Engineer: A histidine juts from a helix in the middle of this site, on a TetR family transcriptional regulator from Streptomyces.

The target sequence is: MGTTATQQSLWDRSRQAVVASIFDTAMRLFAEQGYEATTIAQIAKEAGISQRSLFRYFGTKEDIVCGEQEEHGELLRAAVEAQPAAATPWQALRAGFEALMDAHGSPEQLLEITSLIFGTPSLRARYFQKRLRWQELVLPAVTARMAAGEGPVSEVRAAAVVATVFACVDAATEAWVRSGGRTDLASLYDEALAAVRG

The starting nanobody is: QVQLQESGGGLVQPGGSLRLSCAASGSISSISVMGWYRQDPGKGRELVALILRSGLTYYAGSVKGRFTISRDNAKNTVYLEMSSLKPEDTAVYYCNALYLLFGGGSLNFWGQGTQVTVSS

Structure prediction before any mutation:
């Protein structure tokens, strides 16, 4: 009884350390020899674990890069919920994505991993699949904000607002990557949104 | 590896104030997000407040205007100033440090928790 919380905490720290090691090893190998040339076997060997052990943490090579995005979605949702009541759903979602960008720290590191994802078809496909979960996570917060400002809101209207913002962010991100990070991402987002909203 | 140590909890009357602190030790230069969560017995942890390295802050609606989160990056410490405390604020308060791994993963670190009791 008294050691259960300590044992659970130790397991959590050990799991997190292994995940971080696998991720760092994979990213180094991707930079050295390219994503496609790097195998699960190489990553496991360099991380000092068996392939079987690696699969306990990640189902695929793509999941090393694109997996476990729940905390990202939860931060987005929390940032949207925390915005002032006067902020429109559009403004709240924009601020949420700005919080995600800030949370990653270095723009250079974010550009590197984002370039890998958008430059690799299988990673890009997996990334967009995970973004659908983020939309599910934020939808209730956006719906509540719309209802407070506009009165009762149809399900399709709330979903359309969320989907539109995500599409604009993704378009802006891809343009930002193609520019080598030289163009301001926030300006690219604003341009994309204006093209949709008129 | 990051370790989090909370302090400042206790028993207080309704309308009172408390200051929680959470000191982070270990390799902490990469901590982007710190925050406080709270948990009633038998329920999940709920967000109370977040603060980013940049100083941007986010609060749950139930505590907005009464609680203030701040961060001393030099001491790697996050604070929660709680005022106008209500019985419903009674909970175990947990400090959290979150590292978002690039590409989608994350590292989550939690303190051991500190009890706040607001008794009528």
């Amino acid at each position: 009884m008294g050691t259960t919380a300590t044992q659970q905490s130790l397991w959590d720290r050990s799991r997190q350390a292994v995940v971080a090691s696998i991720f760092d090893t994979a990213m180094r190998l991707f930079a050295e020899q390219g994503y496609e040339a790097t195998t699960i076997a190489q990553i496991a060997k360099e991380a000092g674990i068996s392939q079987r052990s690696l699969f306990r943490y990640f189902g695929t090579k793509e999941d090393i890069v694109c997996g476990e995005q729940e905390e990202h979605g939860e931060l987005l949702r929390a940032a949207v919920e925390a915005q002032p009541a006067a902020a429109t759903p559009w403004q709240a979602l924009r601020a949420g994505f700005e919080a995600l960008m800030d949370a990653h720290g270095s723009p250079e590191q974010l550009l590197e991993i984002t370039s890998l994802i958008f430059g690799t078809p299988s990673l890009r496909a997996r990334y967009f699949q995970k973004r659908l979960r983020w939309q599910e996570l934020v939808l209730p917060a956006v719906t509540a904000r719309m209802a407070a400002g506009e009165g009762p809101v149809s399900e399709v209207r709330a979903a359309a607002v969320v989907a539109t913002v995500f599409a604009c962010v993704d378009a802006a991100t891809e343009a930002w990557v193609r520019s080598g990070g030289r163009t301001d991402l926030a300006s690219l987002y604003d341009e994309a949104l204006a093209a949709v909203r008129g | 590896q990051v370790q989090l140590q909370e302090s400042g909890g206790g028993l207080v009357q309704p309308g009172g104030s408390l200051r929680l602190s959470c000191a982070a030790s270990g390799s902490i230069s990469s901590i982007s997000v710190m925050g406080w969560y709270r948990q009633d017995p038998g329920k999940g942890r709920e967000l109370v407040a977040l603060i980013l390295r940049s100083g941007l802050t986010y609060y749950a609606g139930s505590v907005k205007g009464r609680f203030t989160i701040s961060r001393d990056n030099a001491k790697n410490t996050v604070y929660l100033e709680m005022s106008s405390l209500k019985p419903e604020d009674t909970a175990v308060y947990y400090c959290n440090a979150l590292y978002l791994l690039f590409g989608g993963g994350s590292l989550n670190f939690w303190g051991q928790g500190t009890q706040v009791t607001v008794s009528s």

Where do they meet?

Analyst: That histidine, target His72, lies against binder Leu100 of CDR3, a loop that also reaches target Gln16, Glu71 and His104. CDR1 meets target Ala103, and CDR2 meets Ala82 and Ala99. Numbering is sequential along each chain, with no antibody scheme. All structures and substitution effects are computed predictions, not measurements. Each variant is compared with the template, the best design so far.

Engineer: What happens with arginine in place of the binder's Tyr99?

Analyst: Predicted affinity rises, and this becomes the template. The CDR3 tyrosine has no stable partner, whereas arginine forms a salt bridge with target Asp24. Pairing those opposite charges probably explains the gain.

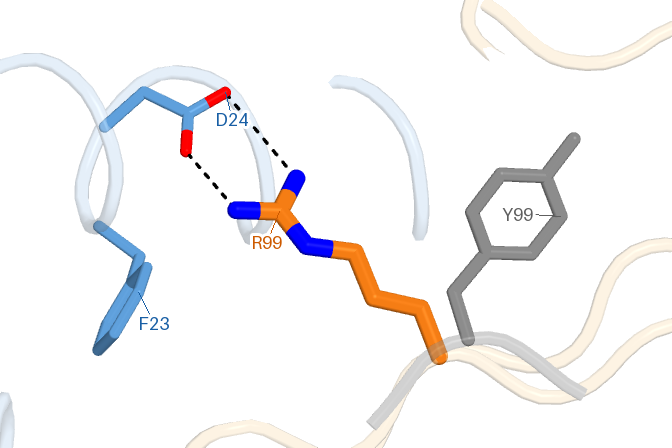
Arginine (orange) in place of Tyr99 (gray), with target Phe23 and Asp24 in blue. Each close-up shows one of several predicted models, with close polar atoms joined by dashes; the discussion ignores those that don't recur across predictions.

Engineer: And serine in place of binder Leu100?

Analyst: That is a large predicted loss. Leucine rests against target His72, Ala103 and His104, and with serine the model cannot place the binder reliably. A small polar group presumably cannot fill the same space.

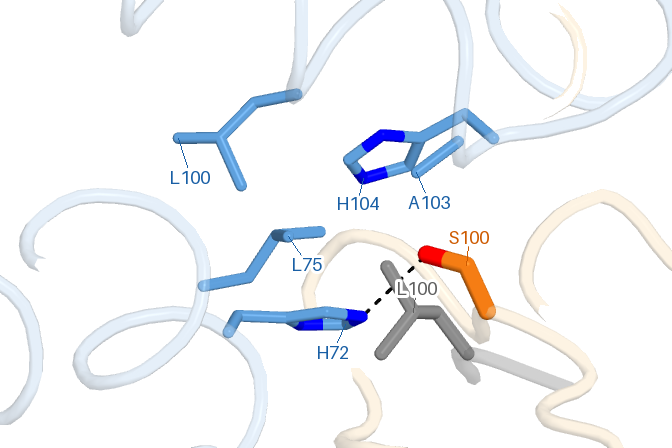
Serine in place of binder Leu100, with target His72, Leu75, Ala103 and His104.

Engineer: What about isoleucine in place of Leu56, with aspartate in place of Ser106?

Analyst: The variant is predicted to bind worse. In CDR2, isoleucine loses leucine's contact with target Ala79 and Ala82. In CDR3, aspartate hydrogen-bonds to target His72, where serine bonds to Glu71. Either substitution could be responsible.

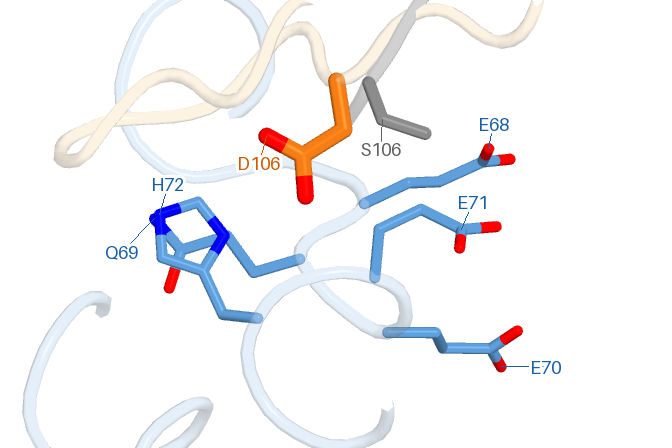
Aspartate in place of Ser106, with target Glu68, Glu71 and His72.

Engineer: Phenylalanine in place of Ser32, and asparagine in place of Ser106?

Analyst: Together they are predicted to diminish binding. Asparagine bonds to target Glu71 and His72. Phenylalanine spreads from CDR1 across target Ala103 to Gly105, but forfeits serine's hydrogen bond to the Ala103 backbone, while neighboring binder residues leave target Leu75. The two effects cannot be separated.

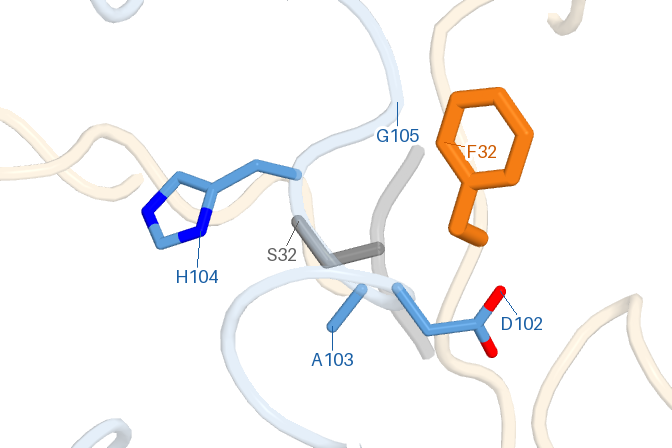
Phenylalanine in place of Ser32, with target Ala103, His104 and Gly105.

Engineer: How does asparagine in place of Tyr58 fare?

Analyst: Predicted affinity falls. This CDR2 tyrosine touches target Ala78 and hydrogen-bonds to Glu81. The shorter asparagine bonds to the Ala78 backbone but covers less of the helix, which may be the cost.

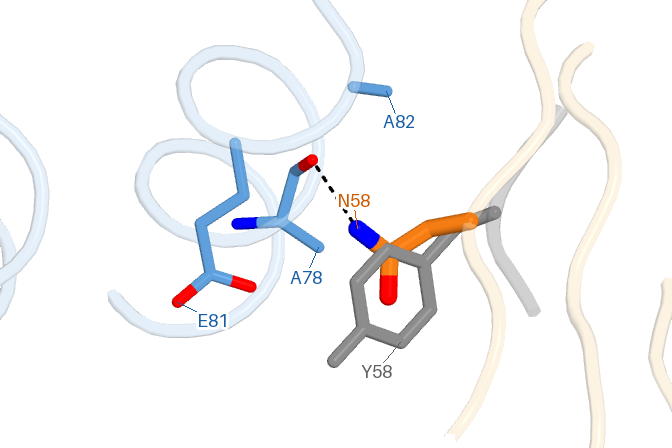
Asparagine in place of Tyr58, with target Ala78, Glu81 and Ala82.

Engineer: And alanine in place of Ser32?

Analyst: It is less likely to bind, by the model. Removing the hydroxyl removes the hydrogen bond and steady contact with target Ala103, suggesting that this small polar group helps secure CDR1.

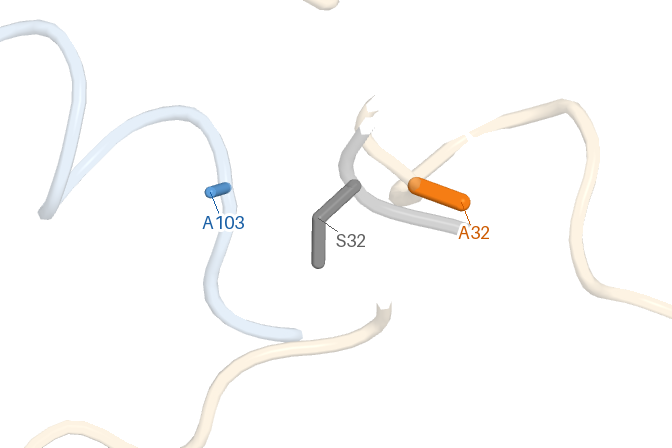
Alanine in place of Ser32, with target Ala103.

Engineer: What does phenylalanine in place of Leu101 do?

Analyst: It is predicted to boost binding, and joins Arg99 in the template. Both residues touch target Phe23 and bond to His72 through their backbone, but an aromatic ring may fit Phe23 better. Binder Arg53 also gains contact with target Ala103, and binder Phe102 with target Met101.

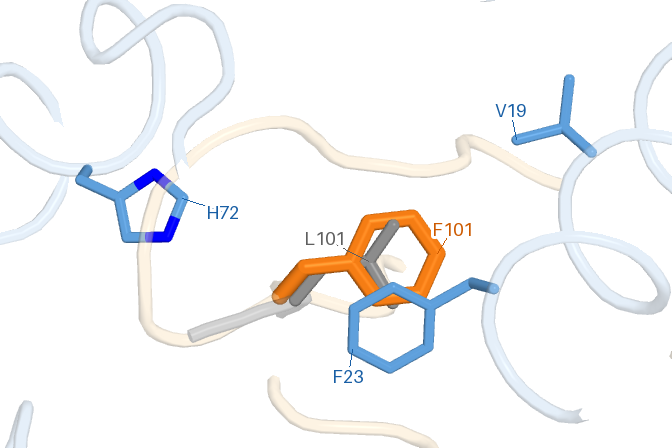
Phenylalanine in place of Leu101, with target Val19, Phe23 and His72.

Engineer: And phenylalanine in place of Arg99?

Analyst: Predicted affinity falls sharply. The salt bridge to target Asp24 disappears, and the ring, like the original tyrosine, finds no lasting partner. Positive charge appears to be what helps here.

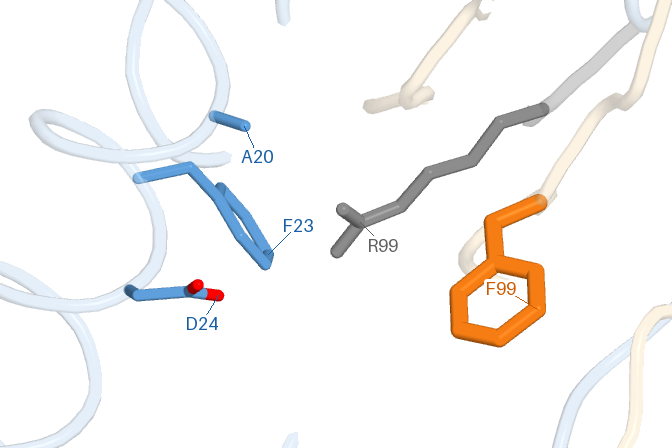
Phenylalanine in place of Arg99, with target Ala20, Phe23 and Asp24.

Engineer: Glycine in place of Ser54, plus phenylalanine in place of binder Leu100?

Analyst: The pair is predicted to bind far worse. Serine only grazes target Ala99, whereas glycine's backbone bonds to Asp102. Phenylalanine adds target Glu71, Leu75 and Ala103 to leucine's histidine contacts, but binder Val33 and Leu56 lose their packing. The ring may wedge them away, though neither substitution is isolated.

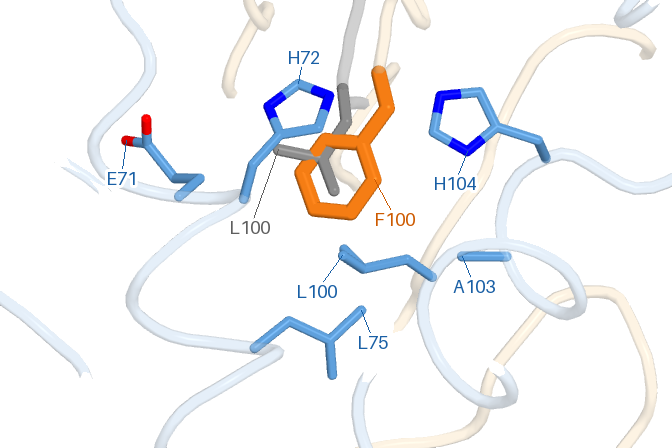
Phenylalanine in place of binder Leu100, with target Glu71, His72, Leu75 and His104.

Engineer: What about glycine in place of Val33, with arginine in place of Phe102?

Analyst: Predicted binding is about unchanged, so the template stays. Glycine gives up valine's contact with target Leu75. Arginine loses much of phenylalanine's hydrophobic contact, including target Leu110, Ile117 and Tyr127, but keeps Ile113 and bonds to the His104 backbone, which may compensate.

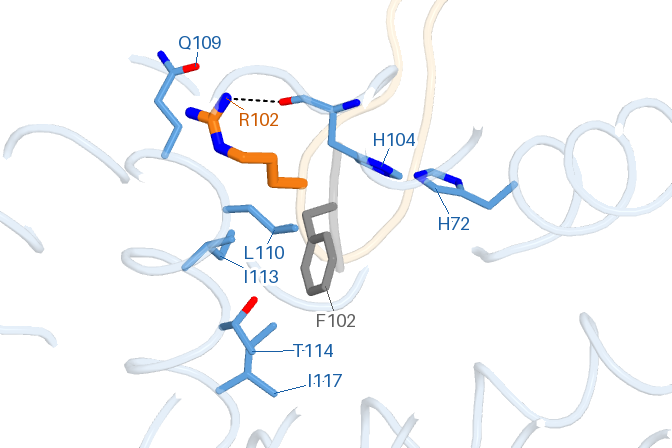
Arginine in place of Phe102, with target His104, Gln109, Leu110 and Ile113.

Engineer: Proline in place of Gly103?

Analyst: By the model, that is much less likely to bind. Proline reaches target Ile113, Ile117 and Tyr127, but glycine's backbone bond to target Gly67 is gone. Proline lacks an amide hydrogen and restricts the backbone, either of which could upset this stretch of CDR3.

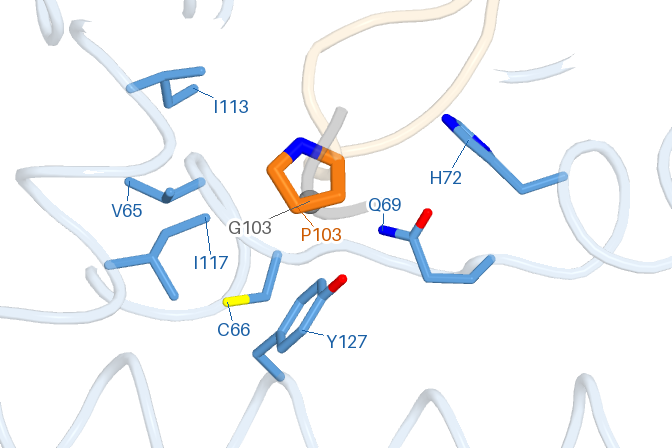
Proline in place of Gly103, with target Gln69, Ile113, Ile117 and Tyr127.

Engineer: How about methionine in place of Leu52?

Analyst: The result is a predicted loss. Leucine lies against target Leu75 and Ala99, while methionine trades Leu75 for the target's Leu100. The branched shape may fit better, but other contacts are gained, so the cause is unclear.

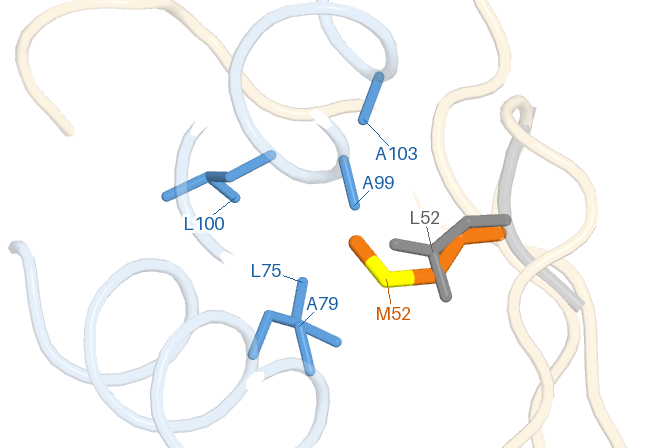
Methionine in place of Leu52, with target Leu75, Ala99 and Leu100.

Engineer: Glutamine in place of both Phe101 and Phe102?

Analyst: Predicted affinity falls steeply. Position 101 loses target Phe23, and position 102 keeps only Leu110 and Ile113 from its broad patch of target. Polar amides seem poorly suited to these greasy surfaces, though each one's share is unknown.

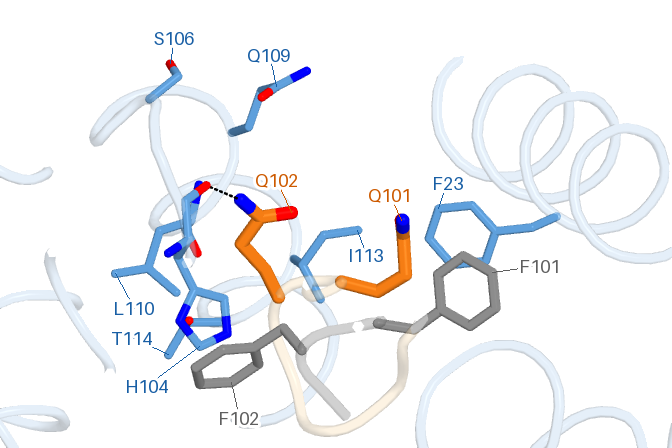
Glutamine in place of Phe101 and Phe102, with target Phe23, His104, Leu110 and Ile113.

Engineer: And tryptophan in place of Phe102?

Analyst: It is predicted to bind worse. Tryptophan bonds to the backbone of target His104 but loses Met101, Thr114, Ile117 and Tyr127. The arginine variant loses those too without a net penalty, so contacts alone do not explain this.

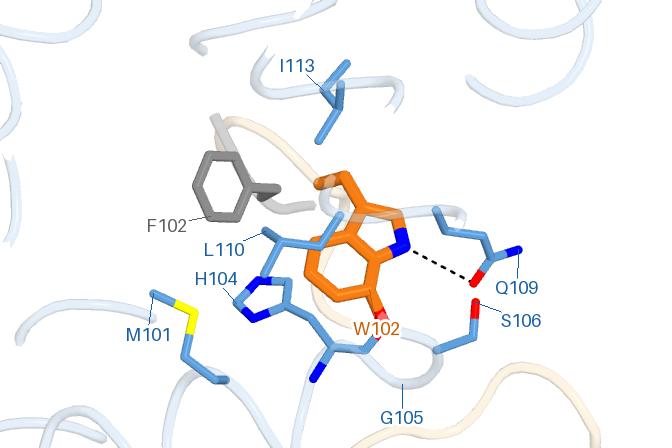
Tryptophan in place of Phe102, with target His104, Gln109, Leu110 and Ile113.

Engineer: Serine in place of Thr57, with asparagine in place of Gly104?

Analyst: A large predicted loss follows. Position 57 loses a faint touch on target Ala82. Glycine skims target Val65 and the Gly67 loop, whereas asparagine meets Cys66 and Lys130, and the binder shifts position. Crowding at 104 is a plausible cause.

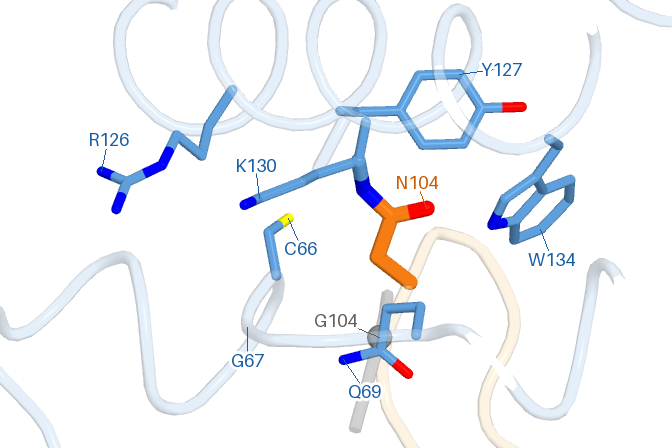
Asparagine in place of Gly104, with target Cys66, Gly67 and Lys130.

Engineer: What about glutamine in place of Gly104, alone?

Analyst: That is predicted to diminish binding greatly. Glutamine bonds to the backbones of target Tyr127 and Lys130, but binder Gly103 loses its bond to target Gln69. A side chain here seems to disturb how CDR3 sits against the target loop.

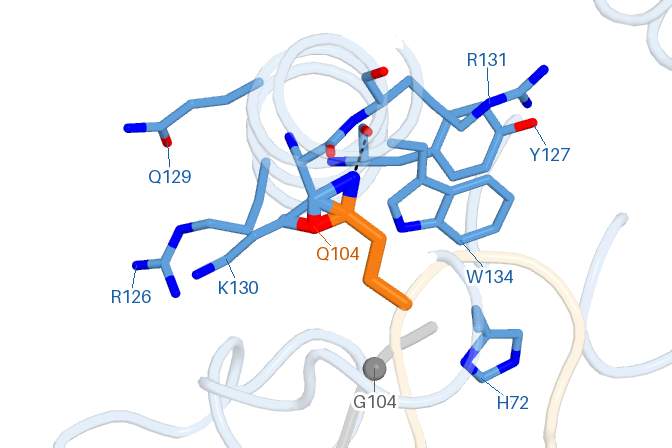
Glutamine in place of Gly104, with target Tyr127, Lys130 and Trp134.

Engineer: Tryptophan in place of Ser32?

Analyst: The model makes it far less likely to bind. Like phenylalanine, it covers target Ala103 to Gly105 without serine's hydrogen bond, and contacts with target Leu75 and Ala79 are lost elsewhere. Bulk probably compounds the cost of the missing hydroxyl.

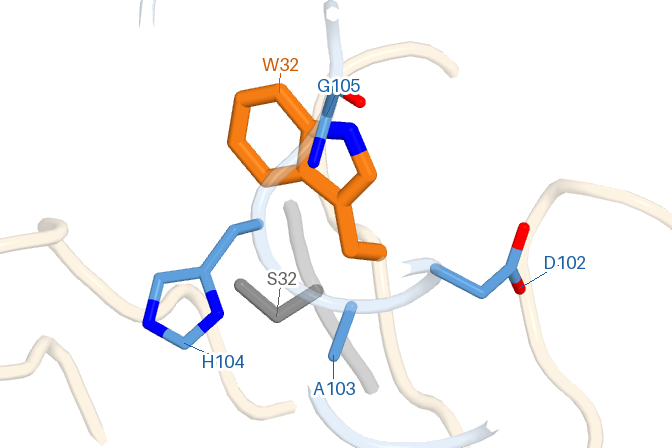
Tryptophan in place of Ser32, with target Ala103, His104 and Gly105.

Engineer: Isoleucine in place of Tyr58, with tryptophan in place of Gly103?

Analyst: That is a predicted gain, and both enter the template. Isoleucine trades target Glu81 for Ala79 and Ala82, keeping Ala78. Tryptophan preserves glycine's backbone bonds to target Gly67 and Gln69, hydrogen-bonds to Thr114, and nestles among His72, Met101, Leu110, Ile117, Tyr127 and Trp134, partly taking over from binder Phe102. Filling that pocket plausibly helps, though neither substitution can take sole credit.

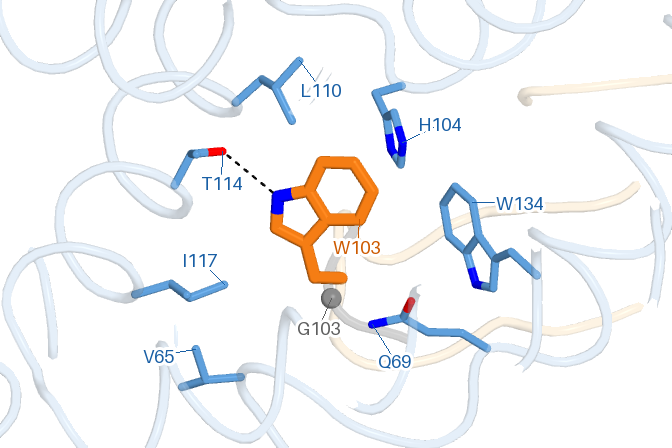
Tryptophan in place of Gly103, with target Gln69, Leu110, Thr114, Ile117 and Trp134.

Engineer: Which design is best overall?

Analyst: The one carrying Ile58, Arg99, Phe101 and Trp103. It is predicted to bind far better than the start, with a confidently modelled interface.

Its sequence is: QVQLQESGGGLVQPGGSLRLSCAASGSISSISVMGWYRQDPGKGRELVALILRSGLTIYAGSVKGRFTISRDNAKNTVYLEMSSLKPEDTAVYYCNALRLFFWGGSLNFWGQGTQVTVSS

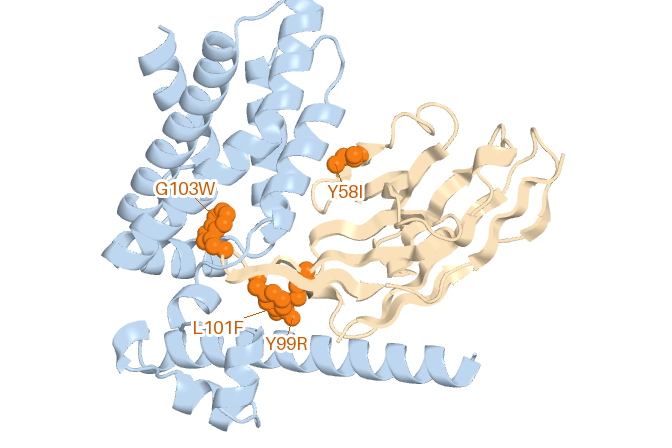
The final complex, with the target pale blue, the binder pale orange and the substituted side chains as orange spheres.

Engineer: So what does this target want from a binder?

Analyst: The predictions favor an interface carried by CDR3: a positive charge at 99 for target Asp24, leucine at 100 against the histidines, and an aromatic ring at 101 for target Phe23. Phenylalanine suits 102, though arginine may be tolerated. Tryptophan at 103, in the largely hydrophobic pocket, is favored together with isoleucine at 58, on the helix's alanines. Serine at 32 and leucine at 52 support the other loops.

They disfavor side chains like glutamine at 104, proline at 103, losing the hydroxyl at 32, and polar amides at 101 and 102 together. Added contacts often fail to help when existing backbone hydrogen bonds or neighboring packing are lost in exchange.